# Changes to a nanobody modelled against an antibiotic biosynthesis monooxygenase

The target is an antibiotic biosynthesis monooxygenase from the Terrabacteria group.

Target sequence: MTTMFVRHKVNDYGQWKRAYDEVASVRKAKGVTAASVHRDAKDPNTIIITHQFQNLDAAMAFANSEDLKSAMMKAGVSGPPEFWFSEDIERTPY

Starting nanobody, numbered sequentially along the chain: QVQLVETGGGLVQPGGSLKLSCAASGSTSGLIGMGWYRQAPGKQRELVATMWGDLPIYSEDSVKGRFTISRDNAKNTVYLQMNSLKPEDTAVYYCNAVVLRYRQTNYWGQGTQVTVSS

Co-folded model of the target and the binder:
């Protein structure tokens, strides 16, 4: 399993979240198997997102997709996003 | 590998205009963004404007309304139209390309000098 981390700034969280929620089916169709959304503790308009995929190739295809670029525009992403790709090793509930 | 070639810099009077051009070549698979940074003498390099895909998603406040970023997707070329130039715009302007393959990689051009002076 692969997790893609994305950090980007948005113009308005409410606008971004509504747009993000509207395309949930597109994310699923593109291979996202799980997602989490986080706001920076000090800057509420900096968003950190995780998307889980079956493998790195699926994550890379999503990250380079026109669908993601269009979604970022509609959602009001402001400034360059940053991406990290990781191999999932463990998740421990306590 | 991505190579970036900037053109269009030069000397111009205050109030003048220049258009910078940057062509990306080589292995451009995974190219997701292109933009312009500038560095004035004794200052840190700063982001001026950037595009992700065909869409400008950022312009620095000091250049809004004066600078316009655009792109020719057929040629992997990004442009910076610079109008109403001021002495404080004097800097080396660097093209940047963001390539996303198995990691995010930034490529940089050699830079082109823009000098705004009487």
């Amino acid at each position: 399993m692969t997790t893609m981390f994305v950090r980007h700034k948005v113009n308005d969280y409410g606008q971004w979240k509504r747009a993000y929620d509207e395309v949930a089916s597109v994310r699923k169709a593109k291979g996202v198997t799980a997602a989490s959304v986080h706001r920076d503790a000090k800057d509420p308009n900096t968003i950190i997102i995780t998307h889980q995929f079956q493998n790195l190739d699926a994550a890379m295809a999503f990250a380079n997709s026109e669908d993601l670029k269009s979604a970022m525009m509609k959602a009001g992403v402001s400034g360059p996003p940053e991406f990290w790709f990781s191999e999932d090793i463990e998740r421990t509930p306590y | 590998q991505v190579q970036l070639v900037e053109t269009g810099g030069g000397l111009v009077q205050p109030g003048g205009s220049l258009k910078l051009s940057c062509a990306a070549s080589g292995s451009t698979s995974g190219l997701i963004g292109m933009g312009w940074y500038r560095q004035a003498p004794g200052k840190q390099r700063e982001l001026v404007a950037t595009m992700w895909g065909d869409l400008p998603i950022y312009s620095e406040d000091s250049v809004k309304g004066r600078f316009t970023i655009s792109r020719d997707n057929a040629k992997n070329t990004v442009y910076l139209q610079m109008n109403s130039l001021k002495p404080e715009d004097t800097a080396v302007y660097y093209c940047n390309a963001v390539v996303l393959r198995y990691r995010q990689t930034n490529y940089w051009g050699q830079g082109t000098q823009v000098t705004v002076s009487s």

All the structures and effects described here are predictions from models, and none has been tested in an experiment.

## G30T

Predicted affinity following G30T turns out essentially unchanged. G30, in the binder's CDR1, only grazes N64 on a target helix, and threonine does the same. The added side chain finds no new partner, and the starting design remains the parent sequence.

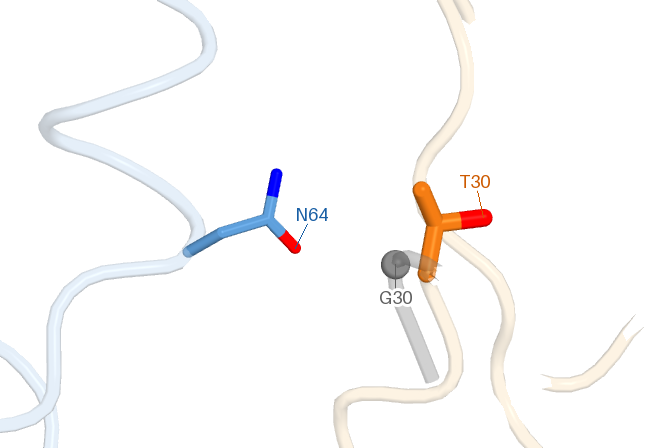
G30T beside target N64, with the old side chain in gray, the new one in orange and target residues in blue. Only one of the repeated predictions is pictured each time, with dashes for its possible hydrogen bonds; the text goes by what most predictions agree on, which may be fewer bonds.

## P56L

The P56L variant is predicted to bind better than the starting design. Neither proline nor leucine at this CDR2 position holds a steady contact with the target, and binder W52 actually loses its contact with target P80. The contacts do not explain the gain, though removing proline's backbone constraint may let the loop settle more comfortably. This variant becomes the parent sequence.

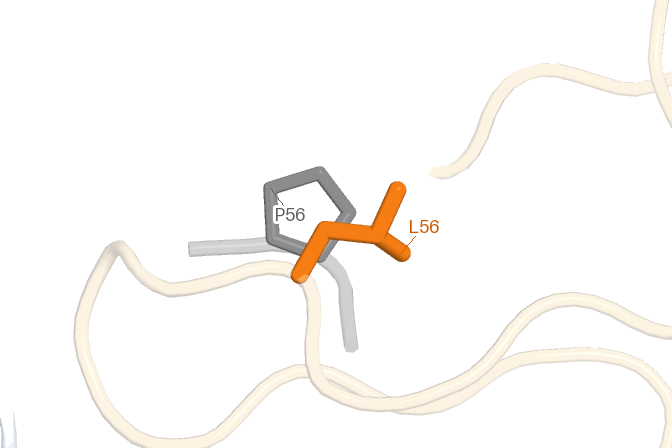
P56L, with no target residue close enough to be drawn.

## R103I

Against the target, the R103I form is predicted to perform far worse than the parent sequence. R103, in CDR3, only brushes F85 on a target strand, yet with isoleucine the binder can no longer be placed reliably. So light a contact hardly accounts for that, and the arginine may matter more for the loop's shape or charge. The change is dropped.

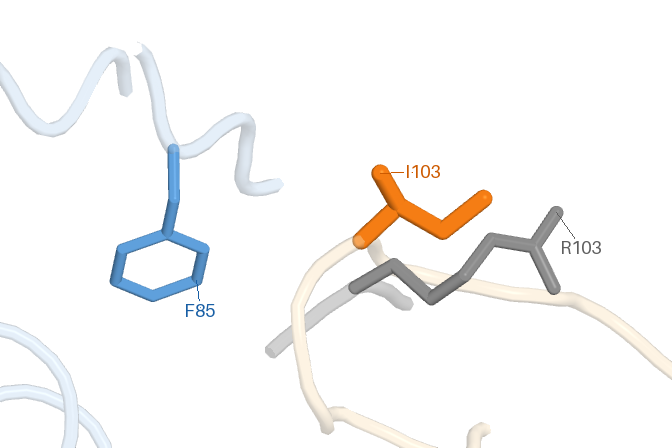
R103I next to target F85.

## L100G

The expected effect of L100G on affinity is strongly detrimental. Binder L100, in CDR3, lies against target A63 and F83, a hydrophobic patch where helix meets strand. With glycine there is no dependable model of the complex, presumably because the patch is left uncovered and the loop becomes more flexible. Leucine stays.

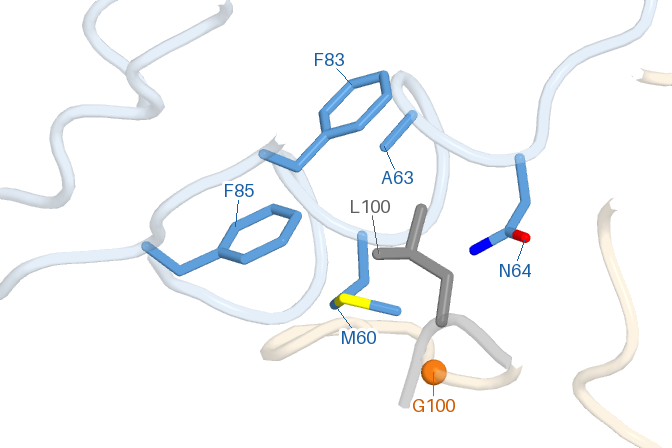
L100G laid onto the earlier design's pose, with target M60, A63, N64, F83 and F85.

## Y102I

Once Y102I is in the sequence, predicted affinity is much lower. In the parent sequence, this CDR3 tyrosine rests against target L56 and M60 and hydrogen-bonds to target D57, all on a helix. The isoleucine variant has no well-defined binding mode. Its shorter, branched side chain probably cannot cover the helix as the flat ring does, and it has no hydroxyl. Tyrosine is kept.

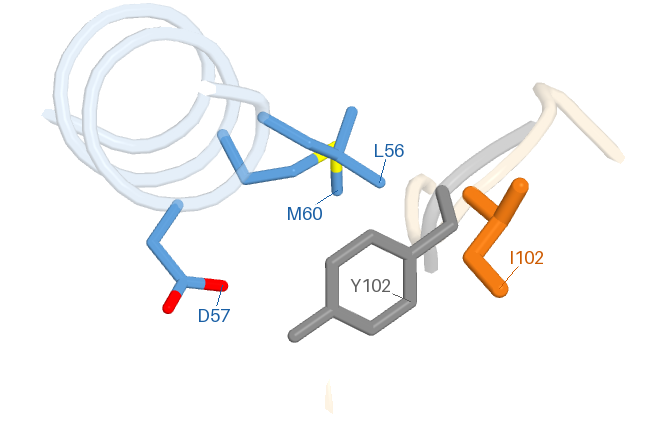
Y102I facing target L56, D57 and M60.

## L100T

Modelled affinity following L100T turns out far lower. Where the binder's leucine meets target A63 and F83, threonine offers a shorter reach and a polar hydroxyl, and the binder's placement becomes uncertain. Taken with the glycine result, this suggests that a small side chain cannot satisfy the patch. The parent sequence is unchanged.

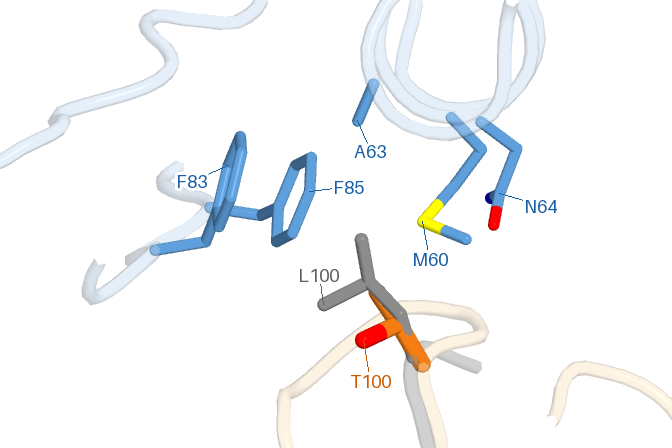
L100T laid onto the earlier design's pose, among target M60, A63, N64, F83 and F85.

## I57Y

The I57Y variant is predicted to bind worse than the parent sequence. Binder I57, in CDR2, touches target P80 and makes a backbone-to-backbone hydrogen bond with G79 in the same target loop. Tyrosine spreads over S78, G79 and P80 but loses that bond.

Binder W52 regains target P80, while binder Y58 leaves G79 and Y102 loses its bond to target D57. The bulky ring seems to make its contacts at the expense of others, and it is not kept.

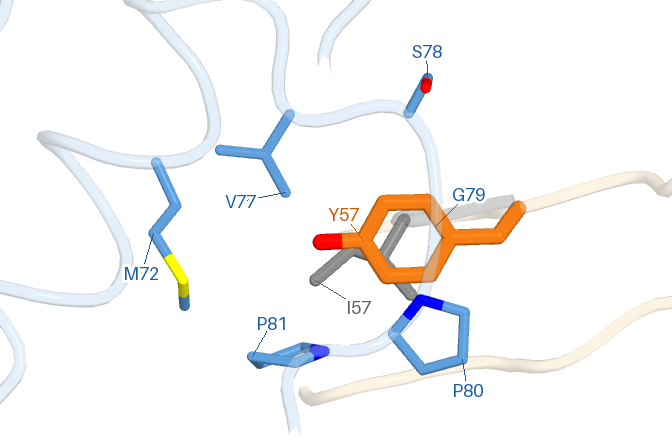
I57Y against target M72 and the loop from V77 to P81.

## T50V/I57Q

Against the target, the T50V/I57Q form is expected to perform on a par with the parent sequence. Both changes are in CDR2. V50 touches target P80 just as threonine does, whereas Q57 gives up the G79 backbone bond and the P80 contact.

Meanwhile binder W52 reaches P80, and binder L56 meets target K69 and M73 as binder L55 leaves M73. These trades may cancel, which suggests that the G79 bond is replaceable. Neither change is carried forward.

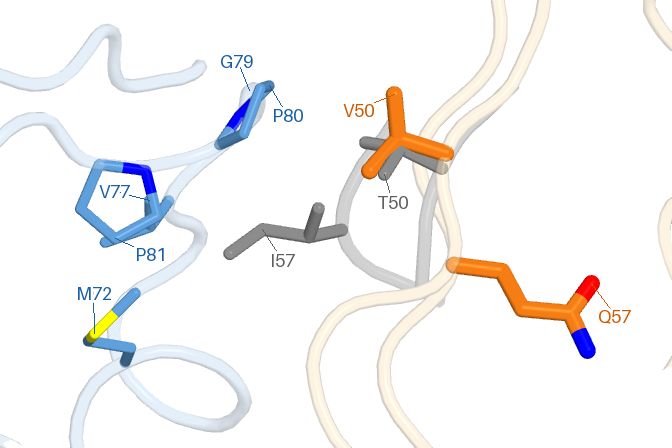
T50V/I57Q near target M72, V77, G79, P80 and P81.

## Y102N

The predicted effect of Y102N on affinity is detrimental. Asparagine only skims target L56, M60 and F85, in place of the tyrosine's close contact with L56 and M60 and its hydrogen bond to target D57. A small amide is probably too short to do the ring's job. The loss is milder than with isoleucine, so hydrophobicity alone is unlikely to be what this position needs. The change is dropped.

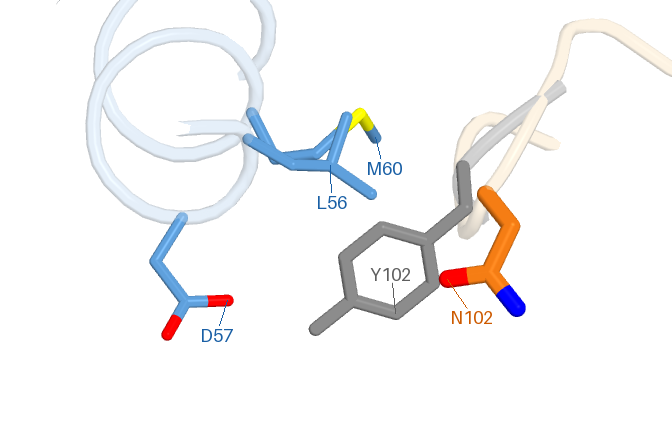
Y102N with target L56, D57 and M60.

## I32E/G53R

With I32E/G53R in the sequence, affinity is expected to stay about the same. In CDR1, E32 keeps the isoleucine's contact with target K69 and adds a salt bridge to it. In CDR2, where G53 only grazes K69, R53 forms a salt bridge with target E66.

The charges are complementary, but ion pairs on a helix surface often do little more than repay the cost of shedding water, which may be the case here. The parent sequence stands.

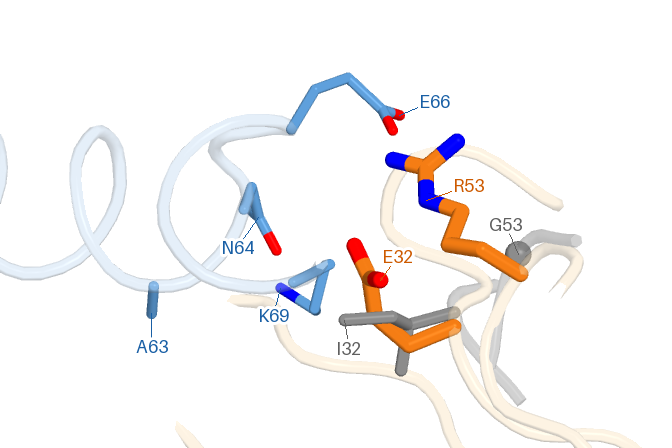
I32E/G53R alongside target A63, N64, E66 and K69.

## Y102L

Predicted affinity following Y102L turns out much lower. Leucine might seem a natural partner for target L56 and M60, but without the tyrosine's contacts there and its bond to target D57, the model cannot settle on an arrangement. Isoleucine, asparagine and leucine all fall short, which points to a need for the ring's length and flat face, perhaps with help from its hydroxyl. Binder Y102 stays.

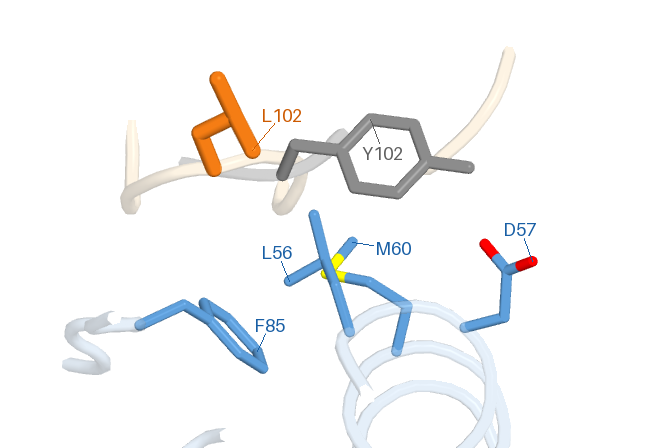
Y102L near target L56, D57, M60 and F85.

## I32L/L100H

The I32L/L100H variant is predicted to bind far worse than the parent sequence. Binder I32 normally touches target K69 and binder L100 covers A63 and F83, but the variant gives no reliable complex. The two effects cannot be separated. Still, position 100 has already proved sensitive, and a polar histidine ring is a plausible misfit for that hydrophobic patch. Both changes are dropped.

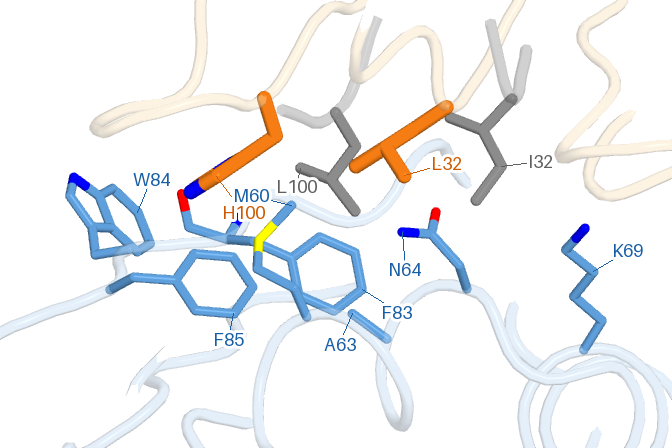
I32L/L100H with target M60, A63, N64, K69, F83, W84 and F85.

## R103N

Against the target, the R103N form is predicted to perform worse than the parent sequence. Asparagine brushes target F85 as lightly as arginine does, but the neighboring binder Y102 loses both its hydrogen bond to target D57 and its contact with M60. Together with the larger loss from R103I, this suggests that the arginine acts indirectly, perhaps by helping to position CDR3. It is retained.

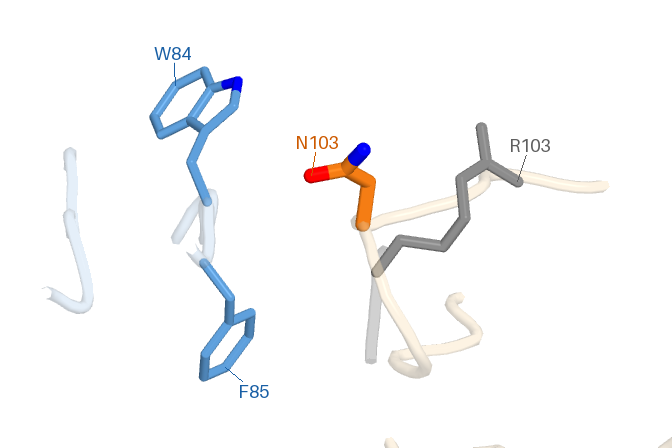
R103N beside target W84 and F85.

## Q104E

The modelled effect of Q104E on affinity is severely detrimental. Binder Q104, in CDR3, hydrogen-bonds to the backbone of F83 on a target strand, and with glutamate the binder has no convincing placement. Glutamate is nearly the same shape, but it cannot donate a hydrogen bond and would bring a negative charge close to target E82. Either could explain the loss. Glutamine stays.

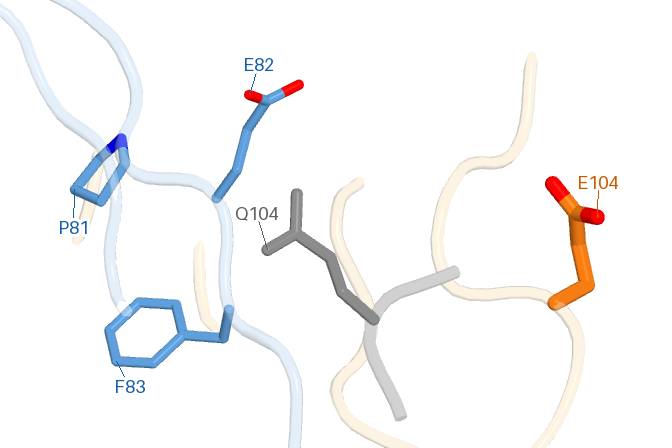
Q104E laid onto the earlier design's pose, by target P81, E82 and F83.

## G33A/L55I

Once G33A/L55I is in the sequence, predicted affinity is about the same. Position 33, in CDR1, has no steady target contact as either glycine or alanine. In CDR2, I55 keeps the leucine's contact with target M73 and adds K69, while binder Y102 loses its hold on target D57 and M60. The gain may offset the losses, and those Y102 contacts are evidently not always decisive. The pair is not adopted.

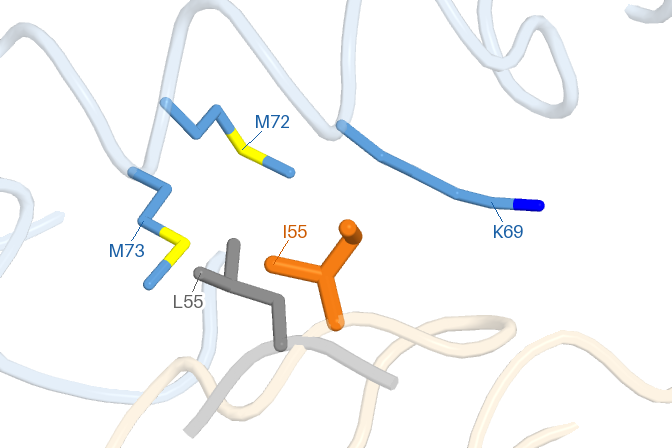
L55I against target K69, M72 and M73.

## L100W/R101I

Modelled affinity following L100W/R101I turns out far lower. In the parent sequence's CDR3, L100 covers target A63 and F83 while R101 just reaches M60. With both changed, the binding mode is unresolved. Tryptophan may be too large for the leucine's site, but the loss of arginine could also contribute. Neither change is kept.

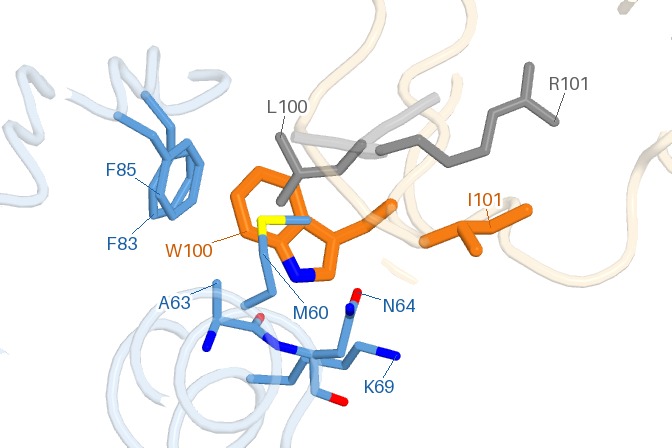
L100W/R101I among target M60, A63, N64, K69, F83 and F85.

## I57S/Q104V

The I57S/Q104V variant is predicted to bind much worse than the parent sequence, and it yields no trustworthy complex. Serine shortens the CDR2 residue that touches target P80 and bonds to the G79 backbone. Valine removes the CDR3 amide that bonds to the backbone of target F83.

Like glutamate, valine has no side-chain donor, which makes Q104V a likely contributor, although the pair does not isolate it. Both changes are discarded.

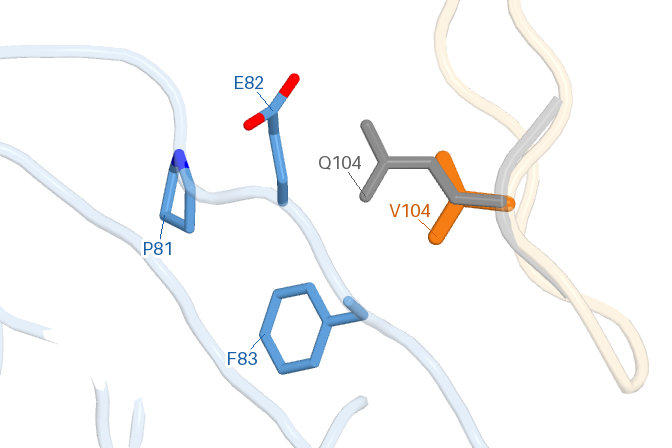
Q104V laid onto the earlier design's pose, with target P81, E82 and F83.

## Y58F

Against the target, the Y58F form is predicted to perform far better than the parent sequence. Binder Y58, in CDR2, contacts only target G79, whereas phenylalanine lies along the whole loop from V77 to P81. Without a hydroxyl to keep solvated, the ring can probably sit closer to this largely nonpolar stretch.

Binder W52 also regains target P80, and binder L56 now meets M72 and M73, although Y102 loses its bond to target D57. This variant, carrying P56L/Y58F, becomes the parent sequence.

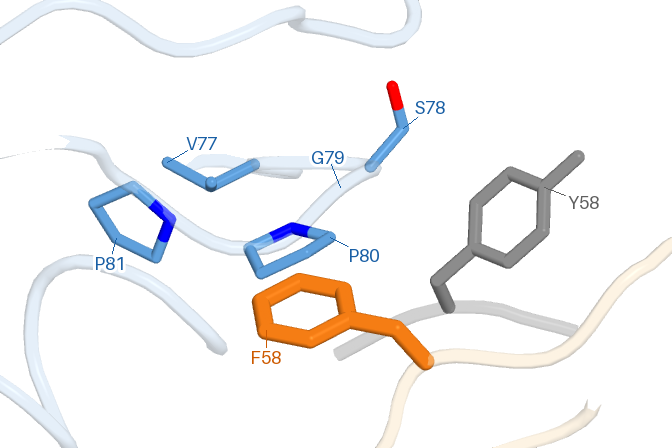
Y58F along target V77, S78, G79, P80 and P81.

## G30F/F58S

The expected effect of G30F/F58S on affinity is beneficial. In CDR1, F30 rests against target M60, where glycine only grazes N64. In CDR2, S58 gives up all of the phenylalanine's steady contacts with the target loop.

The rest of CDR2 shifts its grip. Binder D54 now touches and hydrogen-bonds to target S70, W52 gains K69 and loses P80, and binder L56 leaves M72. The new ring against methionine and the added helix contacts may together outweigh the lost loop contacts, but neither change can be credited alone. Both are carried forward.

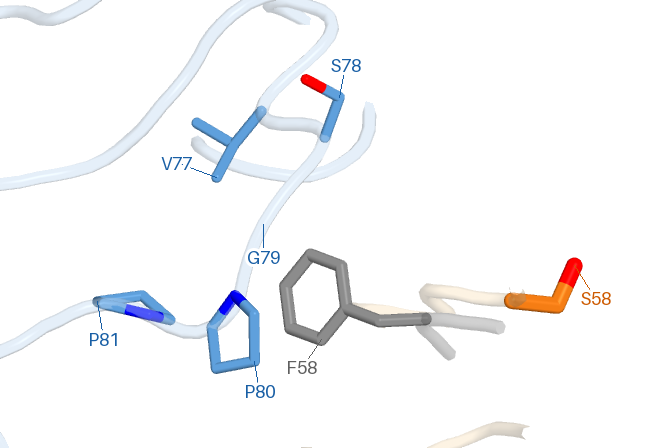
F58S beside the target loop from V77 to P81.

## The final design

The best design overall is this last variant, which differs from the start by G30F/P56L/Y58S. It is predicted to bind far better than the starting design, and its interface is modelled with confidence.

Final sequence: QVQLVETGGGLVQPGGSLKLSCAASGSTSFLIGMGWYRQAPGKQRELVATMWGDLLISSEDSVKGRFTISRDNAKNTVYLQMNSLKPEDTAVYYCNAVVLRYRQTNYWGQGTQVTVSS

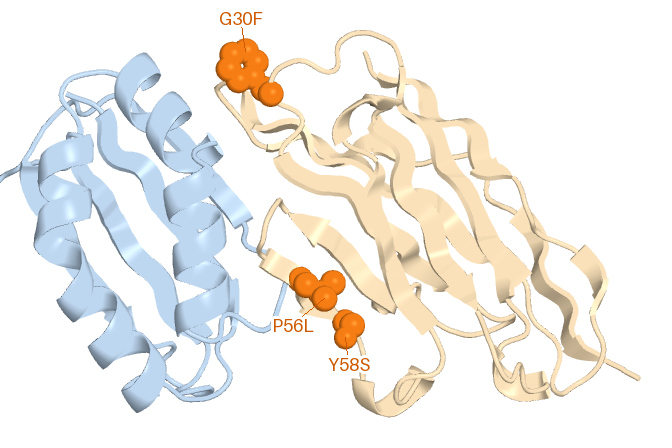
The whole final complex, with the target in pale blue, the binder in pale orange and the side chains that differ from the start as orange spheres.

## What this target wants from a binder

Above all, the predictions favor keeping the binder's CDR3 intact. Position 100 suits leucine, a medium-sized hydrophobic side chain that covers target A63, F83 and F85 while its backbone bonds to N64. Position 102 suits tyrosine, with its ring against target L56 and M60. Its bond to target D57 appears dispensable, since the final design lacks it. Position 104 suits glutamine, a neutral amide that bonds to the backbone of target P81 and F83. Arginine is preferred at 103 despite its minimal contact.

Around that core, the models favor mostly hydrophobic coverage. Binder W52, L55 and L56 together span target K69, M72, M73, V77, P81 and F83, while binder I57 and framework L47 meet the loop around P80. Binder F30 joins R101 at target M60, I32 touches K69, and D54 adds a hydrogen bond to S70. At position 58, phenylalanine is strongly preferred to tyrosine, yet serine does well alongside F30, so a ring there is not required.

The predictions argue against small or polar residues at binder position 100, aliphatic residues or asparagine at 102, isoleucine or asparagine at 103, glutamate at 104 and tyrosine at 57. The salt bridges added to target E66 and K69 bring no predicted net gain. The room for improvement appears to lie in CDR2 and possibly CDR1, where several changes are tolerated.